Scientist: The target is an ester cyclase from Caldilineaceae: MSIERTRTVMNRYWSADHGDVSMLADDVVFTLMPTGQESHGPEAVLNTLNEFYRAAFDAGVEPRMTIFDDGHAVFEGTFVGRHVGEFAGIPATGKTVHVPICIIYDVEDEQIKRARVYFELPVLMQQLTATTLPV

The starting antibody Fv, numbered sequentially along each chain, is: VH: EVQLVESGGGLVKPGGSLKLSCAASGFTFSDQWMSWVRQSPEKRLEWVAEVLDDDSDTYYPDTLTGRFTISRDNAKNTLYLEMTSLRSEDTAMYYCASGKGGFDYWGQGTLVTVSA VL: DIVMTQSPSSLAVSVGEKVTMSCRSSQSYSYPFGGGNFVAWFQQKPGQSPKMLIYWVSKRQSGVPDRFTGSGSGTDFTLTISSVQAEDLAVYYCKQSLPPITFGGGTKLEIK

Here is the predicted structure of the unmutated complex.
Amino acid sequence: MSIERTRTVMNRYWSADHGDVSMLADDVVFTLMPTGQESHGPEAVLNTLNEFYRAAFDAGVEPRMTIFDDGHAVFEGTFVGRHVGEFAGIPATGKTVHVPICIIYDVEDEQIKRARVYFELPVLMQQLTATTLPV
Amino acid sequence: EVQLVESGGGLVKPGGSLKLSCAASGFTFSDQWMSWVRQSPEKRLEWVAEVLDDDSDTYYPDTLTGRFTISRDNAKNTLYLEMTSLRSEDTAMYYCASGKGGFDYWGQGTLVTVSA
Amino acid sequence: DIVMTQSPSSLAVSVGEKVTMSCRSSQSYSYPFGGGNFVAWFQQKPGQSPKMLIYWVSKRQSGVPDRFTGSGSGTDFTLTISSVQAEDLAVYYCKQSLPPITFGGGTKLEIK
Repeated sequence: MSIERTRTVMNRYWSADHGDVSMLADDVVFTLMPTGQESHGPEAVLNTLNEFYRAAFDAGVEPRMTIFDDGHAVFEGTFVGRHVGEFAGIPATGKTVHVPICIIYDVEDEQIKRARVYFELPVLMQQLTATTLPV
Repeated sequence: EVQLVESGGGLVKPGGSLKLSCAASGFTFSDQWMSWVRQSPEKRLEWVAEVLDDDSDTYYPDTLTGRFTISRDNAKNTLYLEMTSLRSEDTAMYYCASGKGGFDYWGQGTLVTVSA
Repeated sequence: DIVMTQSPSSLAVSVGEKVTMSCRSSQSYSYPFGGGNFVAWFQQKPGQSPKMLIYWVSKRQSGVPDRFTGSGSGTDFTLTISSVQAEDLAVYYCKQSLPPITFGGGTKLEIK
């Protein structure tokens, strides 16, 4: 996989409209690194993405940087969203979160084979549960 | 059929108070987040307040905090907006809207006019 | 606060013409399977309350005709009407959903 082919696959994936998973390999695995949770196959991956971006949070990502290499890509940005559904046992709070994320993608045979999603879970949990202390 | 019907608008003098109501039907009211959105005479839309499933979680823009209070009565399927210290710039059509910031359904509005 | 800027402020077209109007946000958001989840479009006909047309950038609300299409990503979002009808005379607003929830200033569509 050349850098150019890797960039083409990733740009198509990142610009895809709702539910277009044609760039995902049949045996794709996305891993949430803070918890070790794995999503196997395109349907499970889509369900996990919908959970984070639409069900638990109404969210998007503010991009910071992308890096491409032969068969690998890195996306760095900030997950920005509103807590609108249950997450990790916490009912919707309506709070807005800003959580740095880094995602490493492995690309083989013109398809995304793996993604490793890094974020600091304590940062997210603090933003969901923090209270203002009295003066 | 979803219906949202606002009431309680009218003419008030600056510094006055007013309480708006919104009667909801055609959906499970207690499952929905509810909002008030107002439209100025210049047709600008402004989000005013939001309440989650119960009164414990409410949100306001900073400019309205302390003057406006949103509340709901899930037993009566009714949303409220209590407005105090009213100013001329609060003159607007006040709409009740449903959804988690999506505003899927809107009422027909109730007019509030603040004038000396 | 996220500022939503709409353009043009008004336009006039004939029935059957294609119309495109734009909405720009002061913050850039991307979602791997589409545009930002925050953006919706509303139609307000004269004397009526606003009505949702499009949510999540591009998803049509139930009962909205196929001629209405939303698209965009990052900071730039568009509403397109593929073949304008007489009943499309309205002001169109975009909105973003992060508190404080904010609306664009509107685009007034007139029919010649």

Colleague: All structures and outcomes here are computed rather than measured, with each effect resting on a model's score for the interface.

Scientist: Take light Y31->N + P99->L. In CDR-L1, Y31 rests on target Y53; in CDR-L3, P99 rests on target R82. What happens?

Colleague: The mutant is predicted to stabilize the complex and becomes the running best. Both new residues keep those partners, and light P32 reaches target L49. Shedding a ring may let either loop settle, though neither change is tested alone.

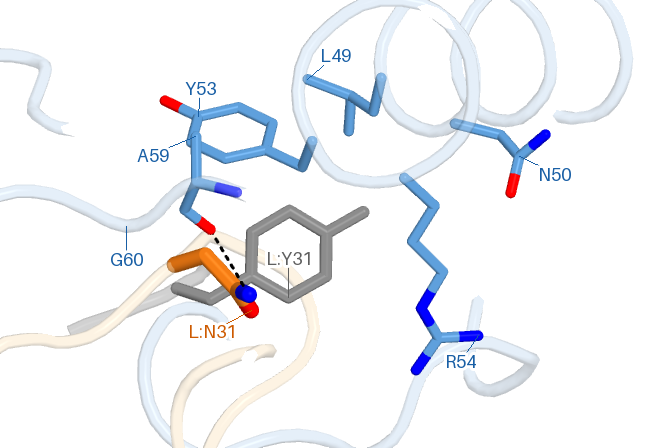
Light Y31->N near target Y53 and R54, with the old side chain gray, the new one orange and the target blue. These views use one predicted model apiece and draw its polar contacts as dashes; the discussion ignores those that don't recur across predictions.

Scientist: And heavy Y59->A + light Y29->D? In CDR-H2, Y59 hydrogen-bonds to the backbone of target T93 and touches G94. Light Y29 lies against target E62 and V80.

Colleague: That is expected to hurt badly, and no reliable binding mode emerges. Alanine cannot supply the hydrogen bond, and aspartate would bring negative charge beside target E62. Either could be responsible.

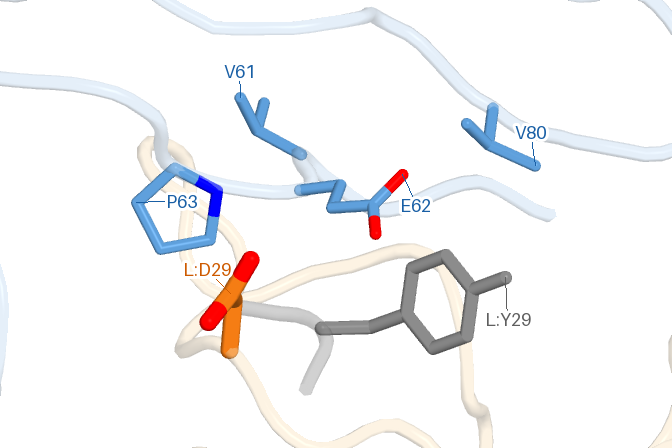
Light Y29->D overlaid on the earlier pose, near target E62 and V80.

Scientist: What about light S30->N, where serine makes a backbone-to-backbone hydrogen bond with target V61?

Colleague: It is about level by the score, so serine stays. Asparagine keeps the bond, probably because it requires no particular side chain.

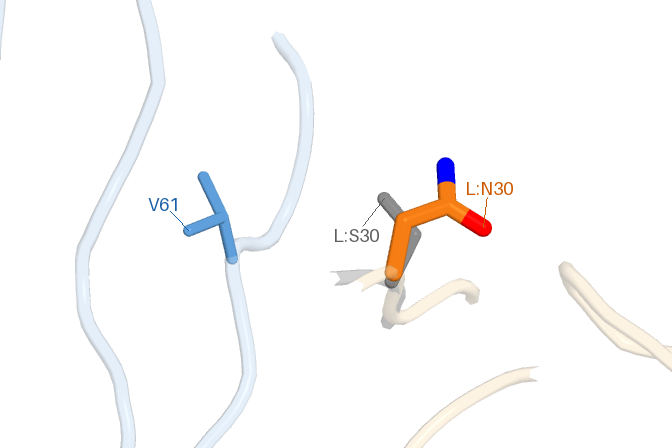
Light S30->N beside target V61.

Scientist: Consider heavy L52->Y + D57->G with light G34->F + F38->I. Heavy L52 contacts target T93, which D57 grazes. Light G34 bonds backbone to backbone with target A16, and F38 covers target D58, A59 and G60.

Colleague: This is predicted to diminish binding sharply, leaving the placement uncertain. Phenylalanine may disrupt a turn that needs glycine, but the other changes could matter as much.

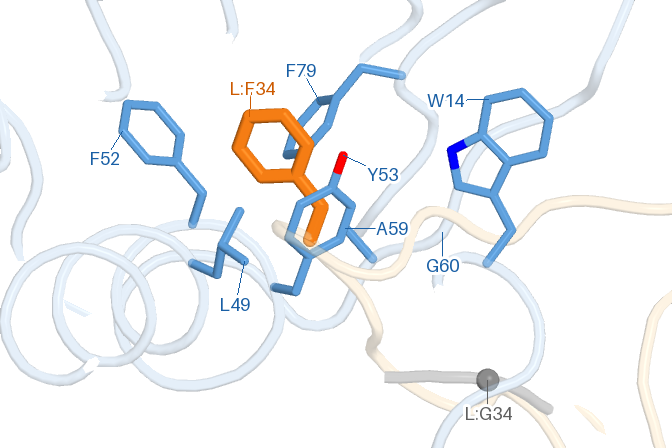
Light G34->F overlaid on the earlier pose, near target W14, L49 and Y53.

Scientist: How about heavy D57->Q with light Y29->F + S30->V + N37->G? Heavy D57 skims target T93. Light Y29 meets target E62 and V80, S30 pairs with V61, and N37 hydrogen-bonds to the backbone of Y53 and A59.

Colleague: Superior by the score, this becomes the running best. Heavy Q57 settles against target T93. Light F29 keeps its partners, while V30 retains the backbone bond and adds target F75. Light G37 gives up the asparagine's bonds, so perhaps extra packing and loop freedom outweigh them.

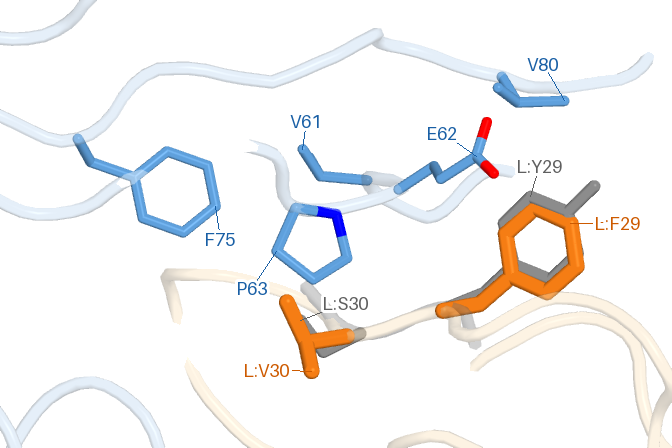
Light S30->V + Y29->F near target V61, E62, F75 and V80.

Scientist: Suppose we make heavy W33->P + L52->M. In CDR-H1, W33 lies on target V84 and G94, while L52 touches target T93 and G94.

Colleague: The pair is predicted to destabilize the complex severely, with no trustworthy arrangement. Proline removes a broad aromatic face and constrains the backbone, making it the likelier culprit, though methionine isn't cleared.

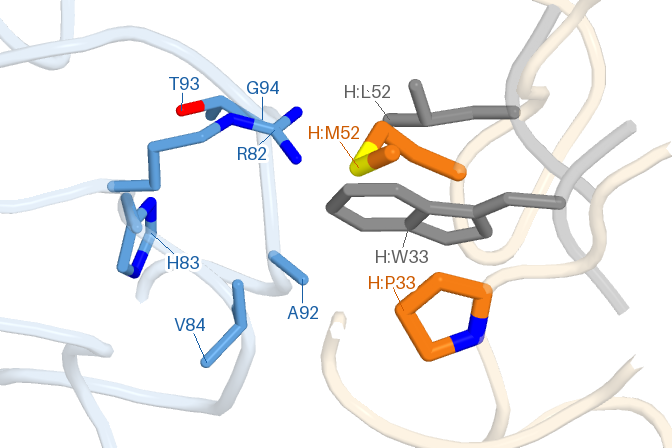
Heavy L52->M + W33->P near target V84, T93 and G94.

Scientist: What of heavy G101->N + light S28->R? In CDR-H3, G101 just brushes target R82; light S28 brushes target V61, E62 and P63.

Colleague: They are expected to hurt greatly, and the model cannot place the antibody with confidence. Such faint contacts explain little, but larger residues may not fit there.

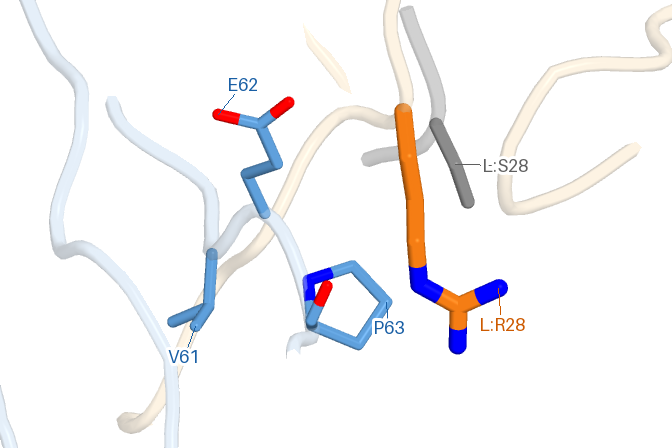
Light S28->R overlaid on the earlier pose, near target V61, E62 and P63.

Scientist: And light G37->Y + L99->V? G37 hardly contacts target D58. L99 leans on target R82, and its backbone hydrogen-bonds to target T96.

Colleague: This one is inferior by the score. Light Y37 gains target Y53 and R54, but V99 loses the T96 bond, and light G35 loses a backbone bond to target A16. The added packing may cost both loops their fit.

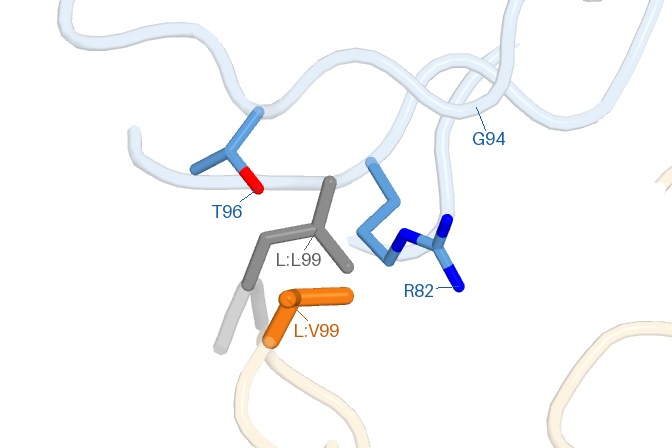
Light L99->V near target R82, G94 and T96.

Scientist: What does light F38->P do? The phenylalanine now touches target A59.

Colleague: It is predicted to boost binding and joins the running best. Proline contacts target D58 as well as A59, and light W56 gains target H18 and Y53, although heavy K100 loses its bond to target V84. A compact, rigid residue plausibly helps shape CDR-L1.

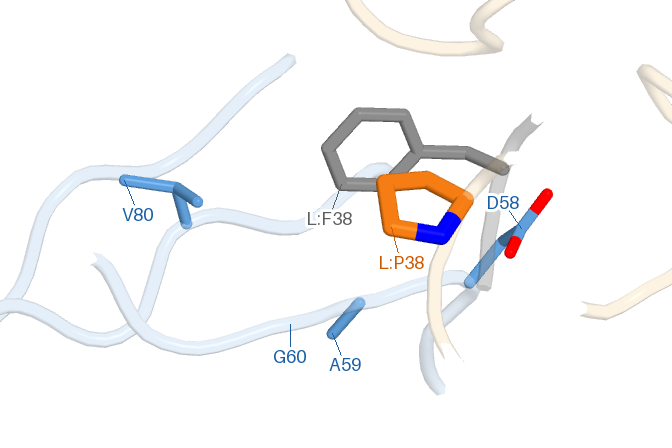
Light F38->P near target D58, A59 and G60.

Scientist: Take light S28->A + V30->P. S28 now rests on target P63. V30 pairs with the backbone of target V61 and packs against V61, P63 and F75.

Colleague: The mutant is far inferior by the score. Light A28 only grazes the target, and P30 loses both F75 and the backbone bond. Proline has no amide hydrogen to donate, which probably contributes.

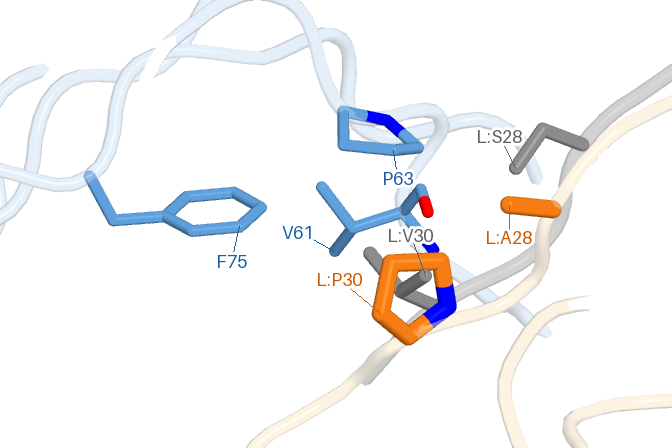
Light V30->P + S28->A near target V61, P63 and F75.

Scientist: What about heavy T58->K, a CDR-H2 position without lasting target contact?

Colleague: Predicted binding is essentially unchanged, so threonine stays. Lysine finds no partner either, which may explain the indifference, although heavy Q57 gains a bond to the backbone of target T93.

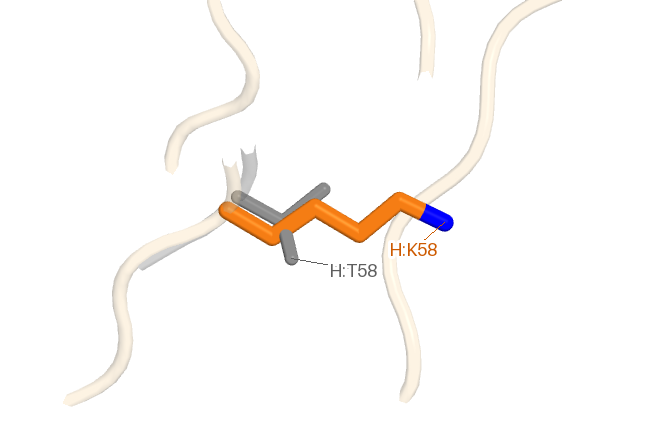
Heavy T58->K, with no target residue close enough to draw.

Scientist: Consider heavy K100->Y with light F33->Y + G34->K + I101->T. Heavy K100 skims target V84, and light I101 skims target R82. Light F33 sits among target F30, L49, Y53, I103 and V117, its backbone bonded to Y13. Light G34 brushes target Y13 and A16 through G19.

Colleague: Together they are predicted to destabilize the complex greatly. Heavy Y100 hydrogen-bonds to target D58, light K34 meets target H18, and light T101 stays marginal. Light Y33 bonds to target N50 but leaves F30, I103 and V117. Its hydroxyl may suit that greasy pocket poorly, or lysine may distort the turn.

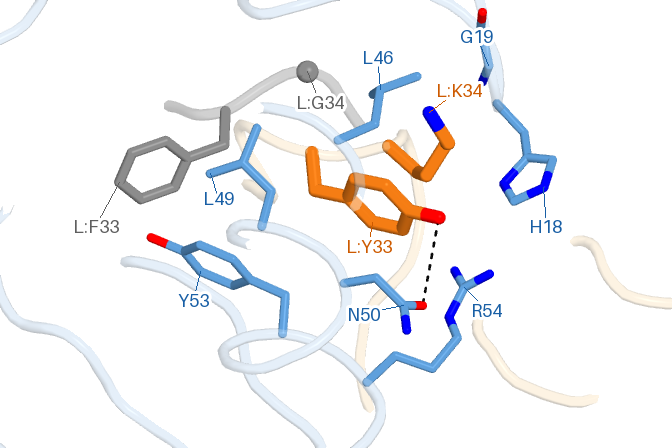
Light F33->Y + G34->K near target H18, L49, N50 and Y53.

Scientist: How about heavy Q57->N with light V30->I + N31->Y + L99->E? Heavy Q57 contacts target T93. Light V30 engages target V61, P63 and F75, N31 grazes W14, and L99 holds R82 and T96.

Colleague: A large drop in binding is predicted. Heavy N57 scarcely reaches target T93. Light I30 keeps its backbone bond but loses target F75, and Y31 lies on target A59 and G60. Light E99 loses the T96 bond and forms no salt bridge with target R82. Several small misfits may add up.

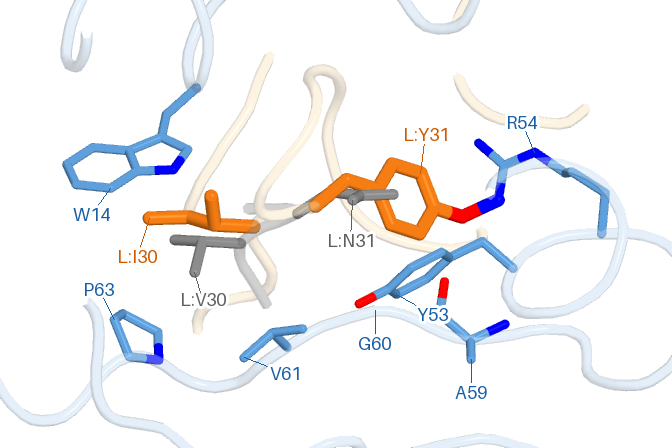
Light V30->I + N31->Y near target A59, G60, V61 and P63.

Scientist: And light G35->L + V57->A? G35 has a backbone bond with target A16, while V57, in CDR-L2, has no consistent contact.

Colleague: These are expected to help and enter the running best. Light L35 packs against target H18, L49, Y53 and R54, and its backbone bonds to R54. Light Q27 also gains a bond to target E62. Leucine covering that patch is the likely reason, though light A57, still out of contact, could act indirectly.

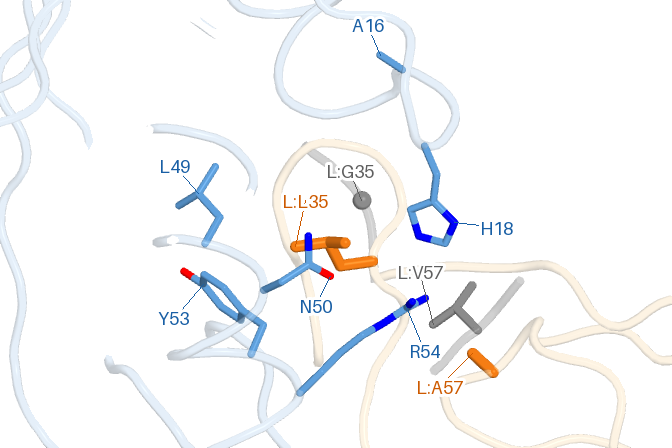
Light G35->L + V57->A near target H18, L49, Y53 and R54.

Scientist: What about heavy Q32->E + G101->T with light G37->L + S97->T? Heavy Q32 has no stable partner, and G101 skims target R82. Light G37 brushes target D58 and A59, and S97 brushes D58 and R82.

Colleague: This is predicted to diminish binding greatly. Heavy T101 reaches target V84 and light T97 reaches target D58, while heavy E32 and light L37 add little. Light Q27 loses target E62 and V80, so added bulk may be shifting the loops.

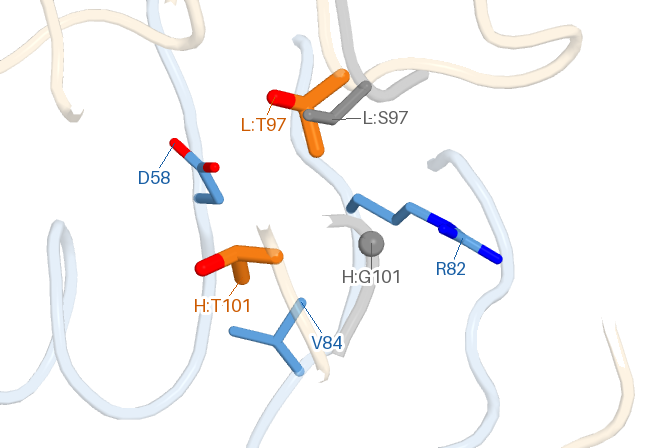
Light S97->T + heavy G101->T near target D58, R82 and V84.

Scientist: Which design comes out best overall?

Colleague: It carries heavy D57->Q and light Y29->F + S30->V + Y31->N + G35->L + N37->G + F38->P + V57->A + P99->L. Far superior to the start by the score, with a confidently modelled interface, it reads: VH: EVQLVESGGGLVKPGGSLKLSCAASGFTFSDQWMSWVRQSPEKRLEWVAEVLDDDSQTYYPDTLTGRFTISRDNAKNTLYLEMTSLRSEDTAMYYCASGKGGFDYWGQGTLVTVSA VL: DIVMTQSPSSLAVSVGEKVTMSCRSSQSFVNPFGLGGPVAWFQQKPGQSPKMLIYWASKRQSGVPDRFTGSGSGTDFTLTISSVQAEDLAVYYCKQSLLPITFGGGTKLEIK

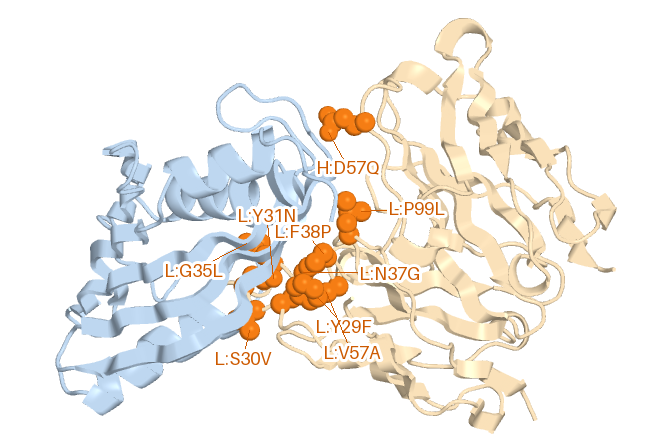
The final complex, with the target pale blue, the binder pale orange and changed side chains as orange spheres.

Scientist: So what does this target want from a binder?

Colleague: The predictions favor a largely hydrophobic CDR-L1. Light P32, F33 and L35 gather around target L49 and Y53, light F29 covers target V80, and light P38 fits against target D58 and A59. Light V30, F33 and G34 add backbone hydrogen bonds.

On the other side, heavy E50 forms a salt bridge with target R82, which light L98 and L99 pack against. Heavy W33, L52, Q57 and Y59 supply aromatic, aliphatic and polar contacts to target V84 and A92 through G94.

The predictions favor keeping glycine at light 34, light 37 and heavy 101. They argue against stripping the aromatics at heavy 33 and 59, placing proline at light 30, or putting acids at light 29 and 99. Those cautions come from combined changes, so the blame on any single position remains an inference.